# Redesigning a minibinder against an alkyl hydroperoxide reductase family protein

The target is alkyl hydroperoxide reductase/thiol specific antioxidant/Mal allergen, from Alphaproteobacteria.

Target sequence: MAQRPETHPLIGRRAPDFTLLRDDGVALSRASLAGRWSVIAFLGAWCGDCRRDAPHLAALARAVEPDPALDLVAVHVDARFGDHASPRAYLAAHDISVPVALDADRAVYTAFGVSWLPSYLVIDPDGVVRGFRIDLSTETAGEGGVKRFIQDIAALRSAARD

Starting binder sequence: MPSRRERRRTRRERREQERLERRLGRELSALVRKIPKAGTVEEIRELIREFEALAKKVKNAPALAWPTSIALRVLRRALEAKLRQ

Structure prediction before any mutation:
């Protein structure tokens, strides 16, 4: 049985080179992340833990939306969407409006060293992985975990300016 | 209730479908990696042909039809923009 990871192997290291296509047709790549702070949410419609975390991801998406310096994007792992026609349909069913790209063969999941779904990676403007979380609810119920994650990101952003 | 032989055939068909989907998913991913590298009309046309061939194959893997159609739309728009220059 896989254990819930407490750390991420890429913390402090540059994200791997990768290319995916978002559902809006825009490329998602290490280059496209440059210049902004980004959260990449690795998930799957087929994944029970991801579905349980979906209300918290929806809350995160709403909290990130007004911040022009912080992006949130989803990477859907595997070409399996449960009862949904697409990753977009899955996210829409949970009121999540962020862009989503398909990692059909898990190559990006593997290259990022992801070993658990869901996983949330925080990537700085230079493409360095700075933060990691495996769900948005374990520390508090509901929005408390999301607020904590946003505060953690703000602390990372502040430290990077220093 | 389906017979034992019918159940065996159904399990075999599921395994064959899963293998097909994994192979096509790898093909899709490889082609998607080429999109930002296609800078000339000739390169974009070649990549469109590759995605068109994939589109025929994904008729049997409908979960991959969605991303394949997006890639073709993106590439056809890029081709049109290049030809207007």

All structures and binding outcomes described here come from computation, and none has been measured.

## Candidate 1

Q: Which way does predicted affinity move with p.Ala71Arg in the binder?

A: Sharply downward. Ala71, on the binder's third helix, only grazes target Leu21, and with arginine there the complex cannot be modelled with confidence. A long, charged side chain probably fits poorly beside this hydrophobic strand residue. The starting design remains the current lead.

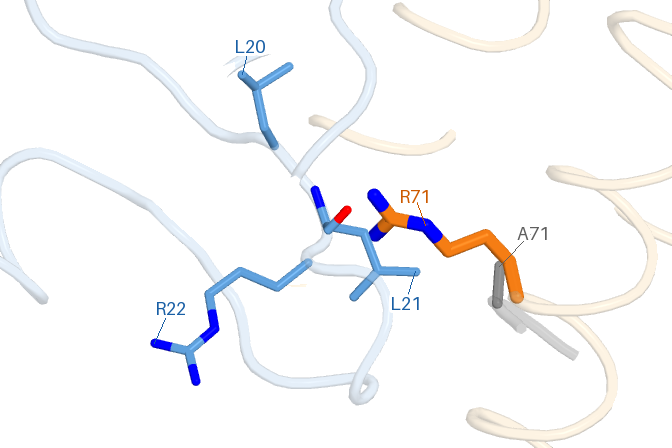
Binder p.Ala71Arg, laid onto the earlier pose near target Leu20, Leu21 and Arg22, with the old side chain gray, the new one orange and target residues blue. Here and below, any dashes link polar atoms that lie close in one sampled model; the text follows the consensus of the predictions, so the two can differ.

## Candidate 2

Q: If we swap in p.Ala63Pro, p.Trp66Tyr and p.Ile70Val, is the binder predicted to hold the target any differently?

A: Yes, its predicted hold weakens. All three sit on the third helix. Proline keeps alanine's contacts with target Ala79 and Phe81, and valine keeps isoleucine's with target Leu21 and Asp23. Tyrosine still meets target Ser86 and Pro87 but gives up tryptophan's reach to target Asp23 and Leu102. Binder Val32 also loses target Thr19. Reduced packing may matter, but no single replacement can be blamed, and none is kept.

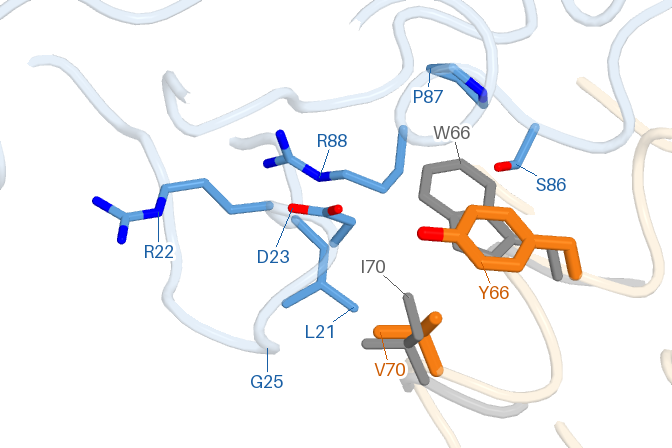
Binder p.Trp66Tyr and p.Ile70Val with target Leu21, Asp23, Ser86 and Pro87.

## Candidate 3

Q: Could you tell me whether p.Gly25Asp, p.Trp66Leu and p.Val74Ile together improve or spoil predicted binding?

A: They spoil it badly in the model. In the current lead, binder Gly25 on the first helix brushes target Ala104 and Asp105, binder Trp66 lies against target Asp23, Ser86, Pro87 and Leu102, and binder Val74 rests on target Gly25. The variant has no reliable placement. The new aspartate might repel target Asp105, and leucine lacks a broad ring, though these effects cannot be separated. The set is dropped.

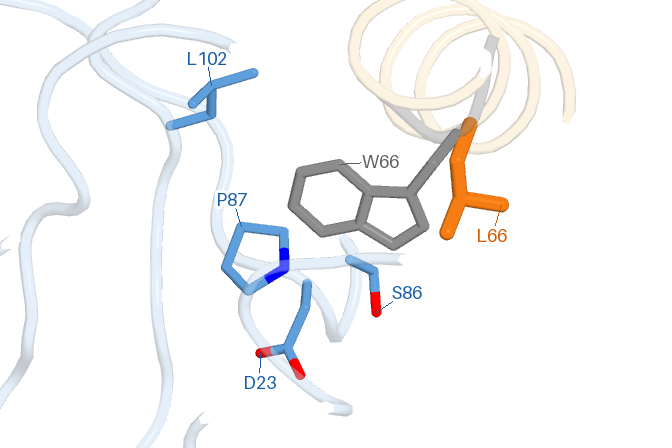
Binder p.Trp66Leu, laid onto the earlier pose beside target Asp23, Ser86, Pro87 and Leu102.

## Candidate 4

Q: Is the binder carrying p.Trp66Phe, p.Ile70Tyr and p.Ala71Tyr a gain, a loss or neutral for predicted binding?

A: A large predicted loss. These replacements put aromatic rings along the third helix, which faces target Leu21, Asp23 and the patch around target Pro87, and no dependable complex emerges. Tyrosine may crowd position 71, as arginine seems to, but the other replacements could contribute. The current lead stands.

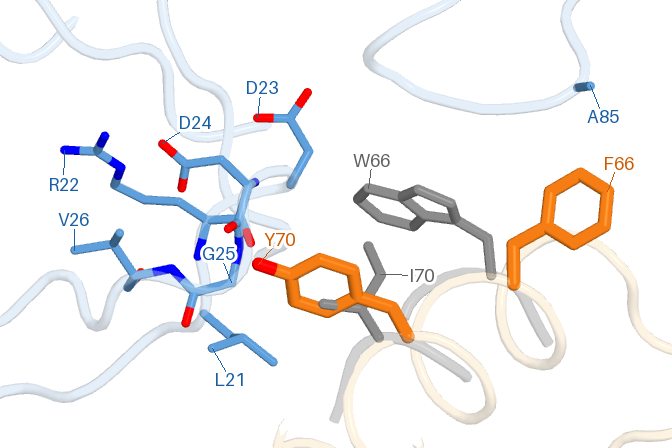
Binder p.Ile70Tyr and p.Trp66Phe, laid onto the earlier pose near target Leu21, Asp23, Gly25 and Ala85.

## Candidate 5

Q: How would you characterise the predicted effect of p.Arg33Trp, p.Ala63Ser and p.Ile70Val in the binder?

A: Unfavourable: predicted binding suffers. On the first helix, Arg33 only skims target Thr19, whereas tryptophan settles against target Asp17 and Phe18. Binder Ser63 keeps target Ala79 and Phe81 and adds a hydrogen bond to the Ala79 backbone. Binder Val70 retains target Leu21 but loses target Asp23.

The new contacts do not add up to a better design. The shorter valine also appears in candidate 2, which makes it a suspect, but it is never tested alone. Nothing is carried forward.

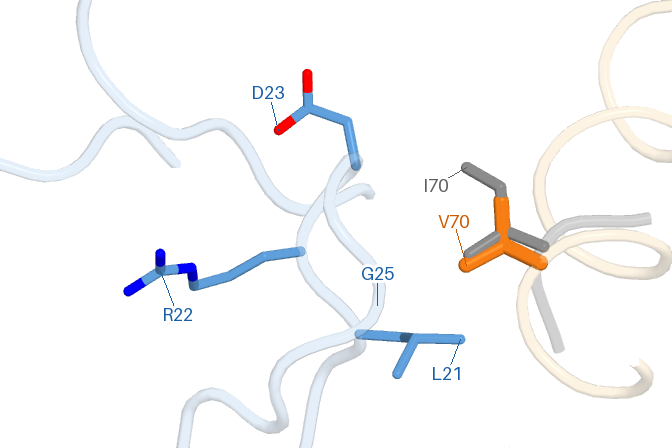
Binder p.Ile70Val with target Leu21, Arg22, Asp23 and Gly25.

## Candidate 6

Q: What change in predicted affinity results from p.Arg4Pro in the binder?

A: Predicted affinity holds about steady. Position 4 lies at the start of the first helix, and neither residue makes lasting contact with the target. Proline is usually easier to accommodate in a helix's opening turn than in its middle, which may explain the tolerance. The replacement is not adopted.

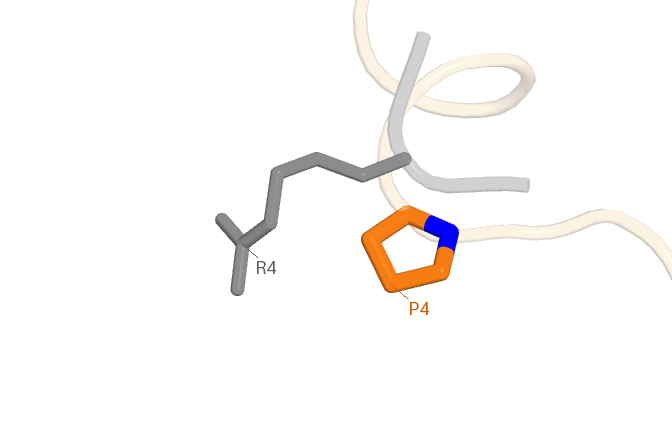
Binder p.Arg4Pro, with no target residue near enough to be drawn.

## Candidate 7

Q: In which direction does p.Pro67Gly in the binder move predicted affinity?

A: Upward. Pro67, in the third helix, presses on target Leu102, which glycine hardly reaches. Other residues gain, however: binder Trp66 picks up target Phe81, and binder Val74 picks up target Leu21. Removing the rigid proline ring plausibly lets the helix settle differently, so that its neighbours pack better. This candidate becomes the current lead.

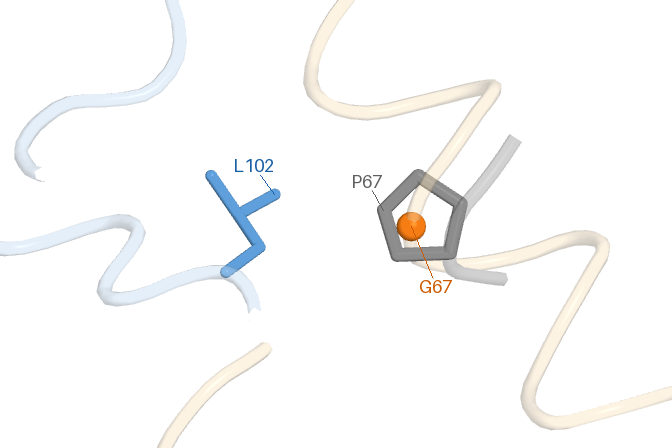
Binder p.Pro67Gly beside target Leu102.

## Candidate 8

Q: With p.Trp66Asn swapped in, does the binder's modelled hold on the target change?

A: Yes, the modelled hold is far weaker. Binder Trp66 spans target Asp23, Phe81, Ser86, Pro87 and Leu102, while the small, polar asparagine keeps no stable contact. Binder Ala63 trades target Ala79 for Ser86, and binder Val74 loses target Leu21. Binder Arg33 gains a salt bridge to target Asp105, and binder Ser29 packs against that same aspartate, but neither compensates.

Because this replacement comes alone, it is good evidence that position 66 is an anchor, probably through the surface a large ring buries. Tryptophan stays.

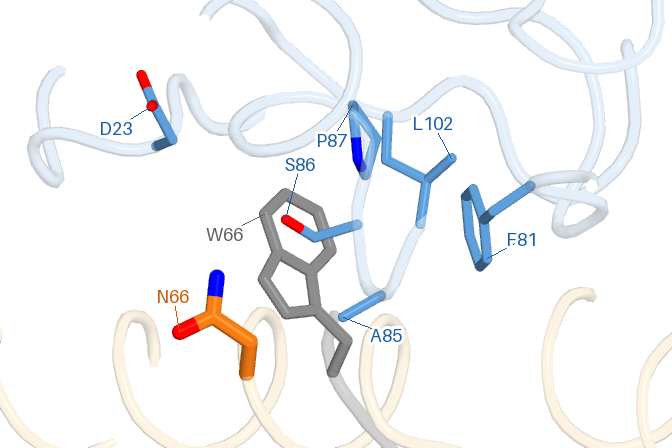
Binder p.Trp66Asn with target Asp23, Phe81, Ser86, Pro87 and Leu102.

## Candidate 9

Q: Would you say that p.Ile35Leu, p.Ala63Val and p.Ala71Gln in the binder help or harm predicted binding?

A: They do great harm to predicted binding. In the current lead, binder Ile35 and Ala71 both lightly touch target Leu21, and binder Ala63 sits against target Ala79 and Phe81. The variant cannot be positioned convincingly. Glutamine fits the pattern of larger residues faring poorly at position 71, although its share is uncertain. All three are discarded.

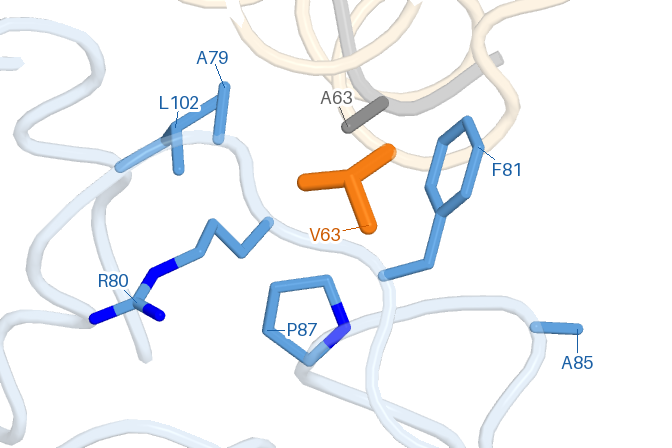
Binder p.Ala63Val with target Ala79, Arg80, Phe81 and Pro87.

## Candidate 10

Q: Which label suits the predicted binding of the binder with p.Ser29Arg, p.Ile35Met and p.Ala63Asp: gain, loss or neutral?

A: Loss, and a large one in the prediction. No trustworthy complex is obtained. Arginine removes the first-helix serine that hydrogen-bonds to target Asp105, methionine alters the light contact with target Leu21, and aspartate brings a charge to nonpolar target Ala79 and Phe81. Any of these could be responsible, so an opposite charge near target Asp105 is no guarantee of benefit. The current lead is unchanged.

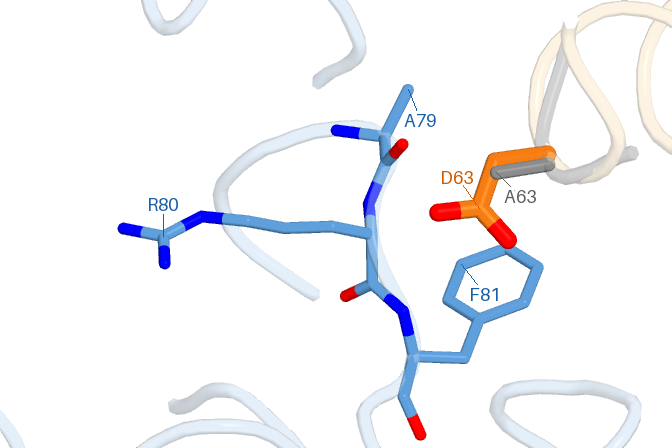
Binder p.Ala63Asp, laid onto the earlier pose beside target Ala79, Arg80 and Phe81.

## Candidate 11

Q: How is the effect of binder p.Ala63Phe on predicted binding best characterised?

A: Neutral: predicted binding is essentially unaltered. Phenylalanine keeps target Ala79 and Phe81 and extends to target Ala45, His76, Arg80, Ala85, Ser86 and Pro87. Binder Pro62 also meets target Phe81. Meanwhile, binder Trp66 leaves target Phe81 and Leu102 for target Arg88 and Val100. There is evidently room for a ring here, but shifting the neighbouring anchor may cancel the benefit. Alanine is retained.

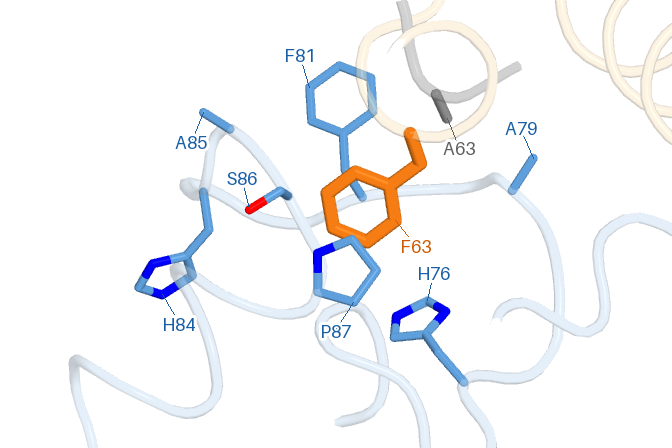
Binder p.Ala63Phe with target His76, Ala79, Phe81, Ser86 and Pro87.

## Candidate 12

Q: What happens to predicted affinity with p.Ser29Trp in the binder?

A: Predicted affinity falls steeply. Serine's small hydroxyl hydrogen-bonds to target Asp105, whereas the tryptophan variant yields no credible bound arrangement. Losing that bond and forcing a bulky ring between the first helix and the target probably both count. Serine stays.

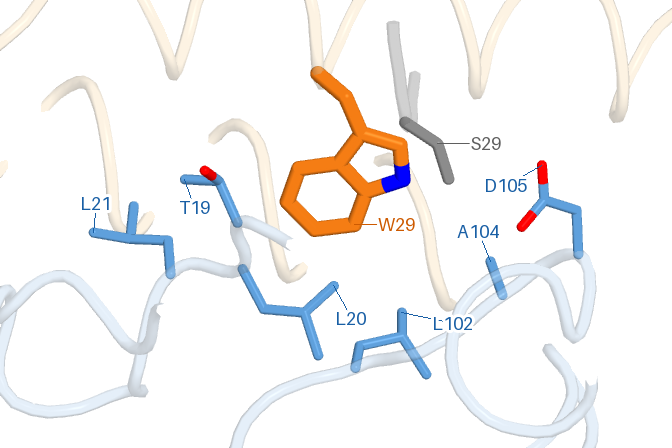
Binder p.Ser29Trp with target Thr19, Leu20, Ala104 and Asp105.

## Candidate 13

Q: Where does predicted affinity go with p.Ala71Leu in the binder?

A: Far downward. Leucine might seem a natural partner for target Leu21, which alanine scarcely touches, yet the model finds no convincing complex. Since uncharged leucine fares as poorly as arginine, size is the likelier problem. A light contact need not mean that there is space to fill. Alanine stays.

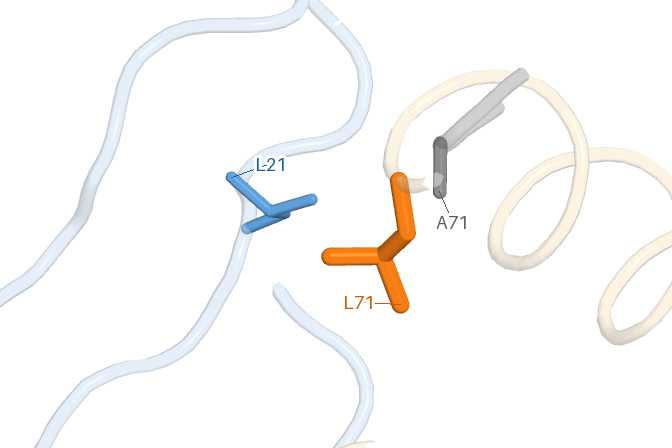
Binder p.Ala71Leu beside target Leu21.

## Candidate 14

Q: If the binder takes p.Arg26Tyr, p.Ile35Val and p.Leu64Glu, is its hold expected to differ?

A: Yes, it is expected to hold less well. Tyrosine still lies against target Asp105 but lacks arginine's complementary charge. Glutamate still meets target Ala79 but puts a charge where leucine offers a hydrophobic surface. Valine makes fuller contact with target Leu21 than isoleucine does.

Binder Val32 also gains target Leu21, while binder Ile70 and Val74 lose it, and binder Ser29 adds packing on target Asp105. The charge changes are plausible but unproven causes. The set is not kept.

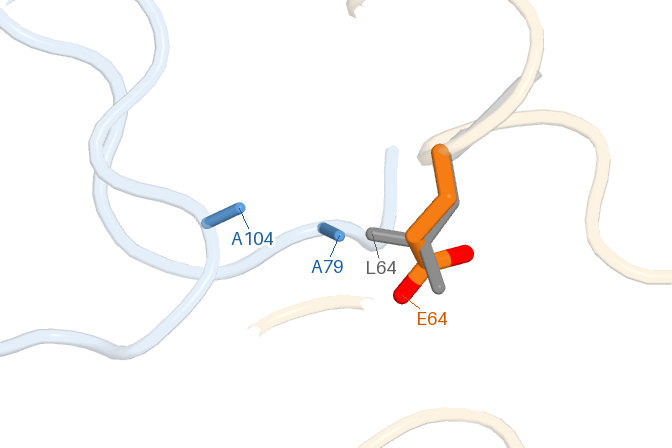
Binder p.Leu64Glu with target Ala79 and Ala104.

## Candidate 15

Q: Could you let me know whether binder p.Ser29Tyr improves or spoils predicted binding?

A: It spoils predicted binding, though less severely than tryptophan does. Tyrosine gives up the hydrogen bond to target Asp105 and lies against target Leu20, Ala107 and Val108. Binder Ile35 gains packing on target Leu21, while binder Val74 loses it. A ring can apparently find a place here, but its packing seems a poor exchange for serine's compact polar contact. The current lead stands.

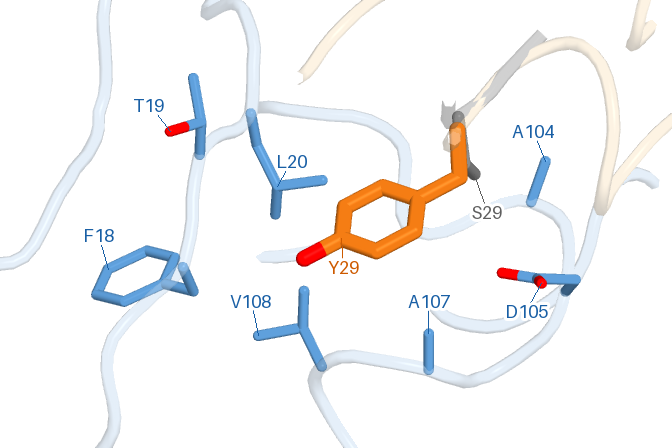
Binder p.Ser29Tyr with target Leu20, Asp105, Ala107 and Val108.

## Candidate 16

Q: Should binder p.Ile70Phe be labelled a gain, a loss or neutral for predicted binding?

A: Neutral, as predicted binding hardly moves. Phenylalanine preserves isoleucine's contacts with target Leu21 and Asp23 and adds target Arg22, while binder Trp66 loses target Asp23. The gain and loss may offset each other. Position 70 accepts bulk that neighbouring position 71 does not, but isoleucine is retained.

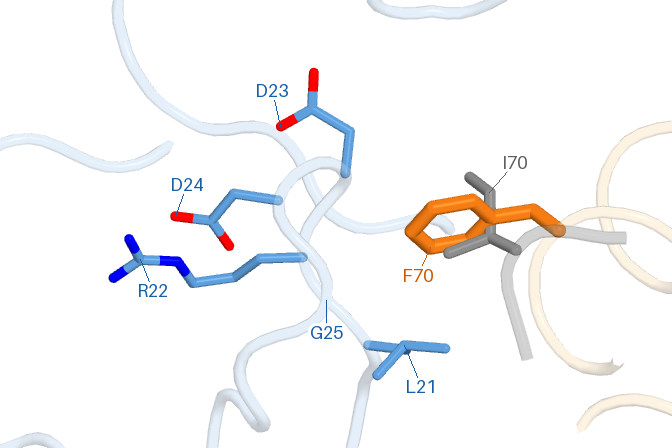
Binder p.Ile70Phe with target Leu21, Arg22 and Asp23.

## Candidate 17

Q: How would you characterise predicted binding with p.Gly25Ala, p.Ile35Val and p.Trp66Tyr in the binder?

A: Favourable: predicted binding improves. Alanine's methyl group rests on target Ala104 and Asp105, which glycine only brushes, and alanine generally suits a helix better. Valine sits against target Leu21, as binder Val32 now does, while binder Ile70 and Val74 lose that contact. Tyrosine keeps target Phe81, Ser86 and Pro87 but releases target Asp23 and Leu102.

Closer packing by the first helix may explain the gain. However, both the valine and the tyrosine also occur in weaker combinations, and the alanine is never tested alone, so the credit belongs to the set. It becomes the current lead.

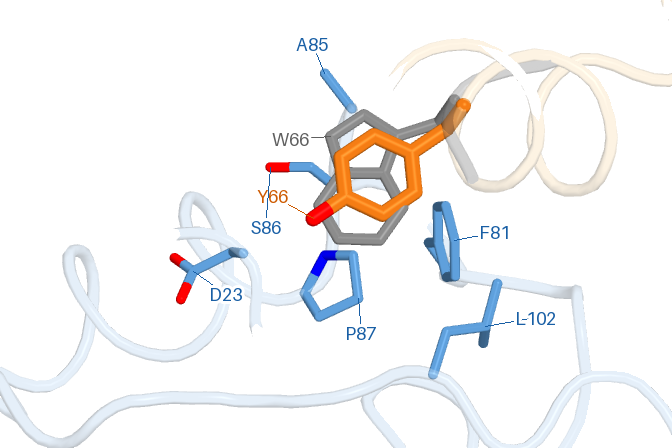
Binder p.Trp66Tyr with target Asp23, Phe81, Ser86, Pro87 and Leu102.

## The best design and what the target wants

Candidate 17 is the best design overall. It carries p.Gly25Ala, p.Ile35Val, p.Trp66Tyr and p.Pro67Gly, and is predicted to bind far better than the starting design, with a confidently modelled interface.

Final binder sequence: MPSRRERRRTRRERREQERLERRLARELSALVRKVPKAGTVEEIRELIREFEALAKKVKNAPALAYGTSIALRVLRRALEAKLRQ

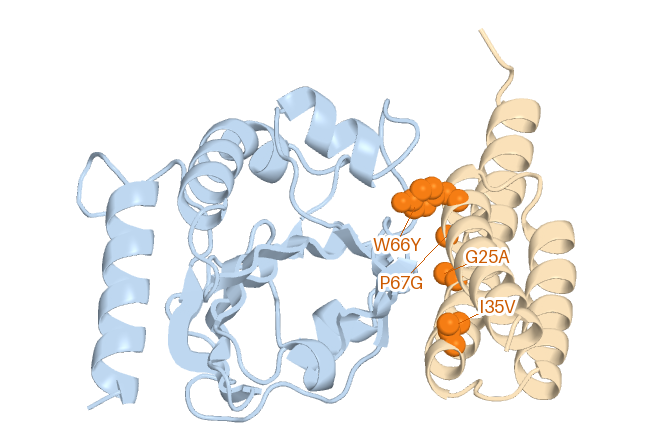
The whole final complex, with the target pale blue, the binder pale orange and the side chains that differ from the start shown as orange spheres.

On the binder's first helix, the predictions favour compact residues. Ala25 meets target Ala104 and Asp105, and Ser29 hydrogen-bonds to that aspartate, with binder Arg26 alongside. Binder Val32, Val35 and Pro36 provide nonpolar cover for the target strand from Thr19 to Leu21.

On the third helix, the predictions favour tryptophan or, in the final combination, tyrosine at position 66, against target Phe81, Ser86 and Pro87. They prefer glycine to proline at 67 and alanine at 71. Nonpolar binder Ala63 and Leu64 cover target Ala79, binder Val74 rests on target Gly25, and binder Arg73 hydrogen-bonds to the backbone of target Asp23. Phenylalanine is tolerated at 63 or 70 without a predicted gain.

The predictions argue most clearly against enlarging binder position 71, replacing binder Ser29 with a bulky residue, or putting a small polar residue such as asparagine at 66. Acidic residues at binder positions 25, 63 and 64 also look unpromising, though they appear only in combinations.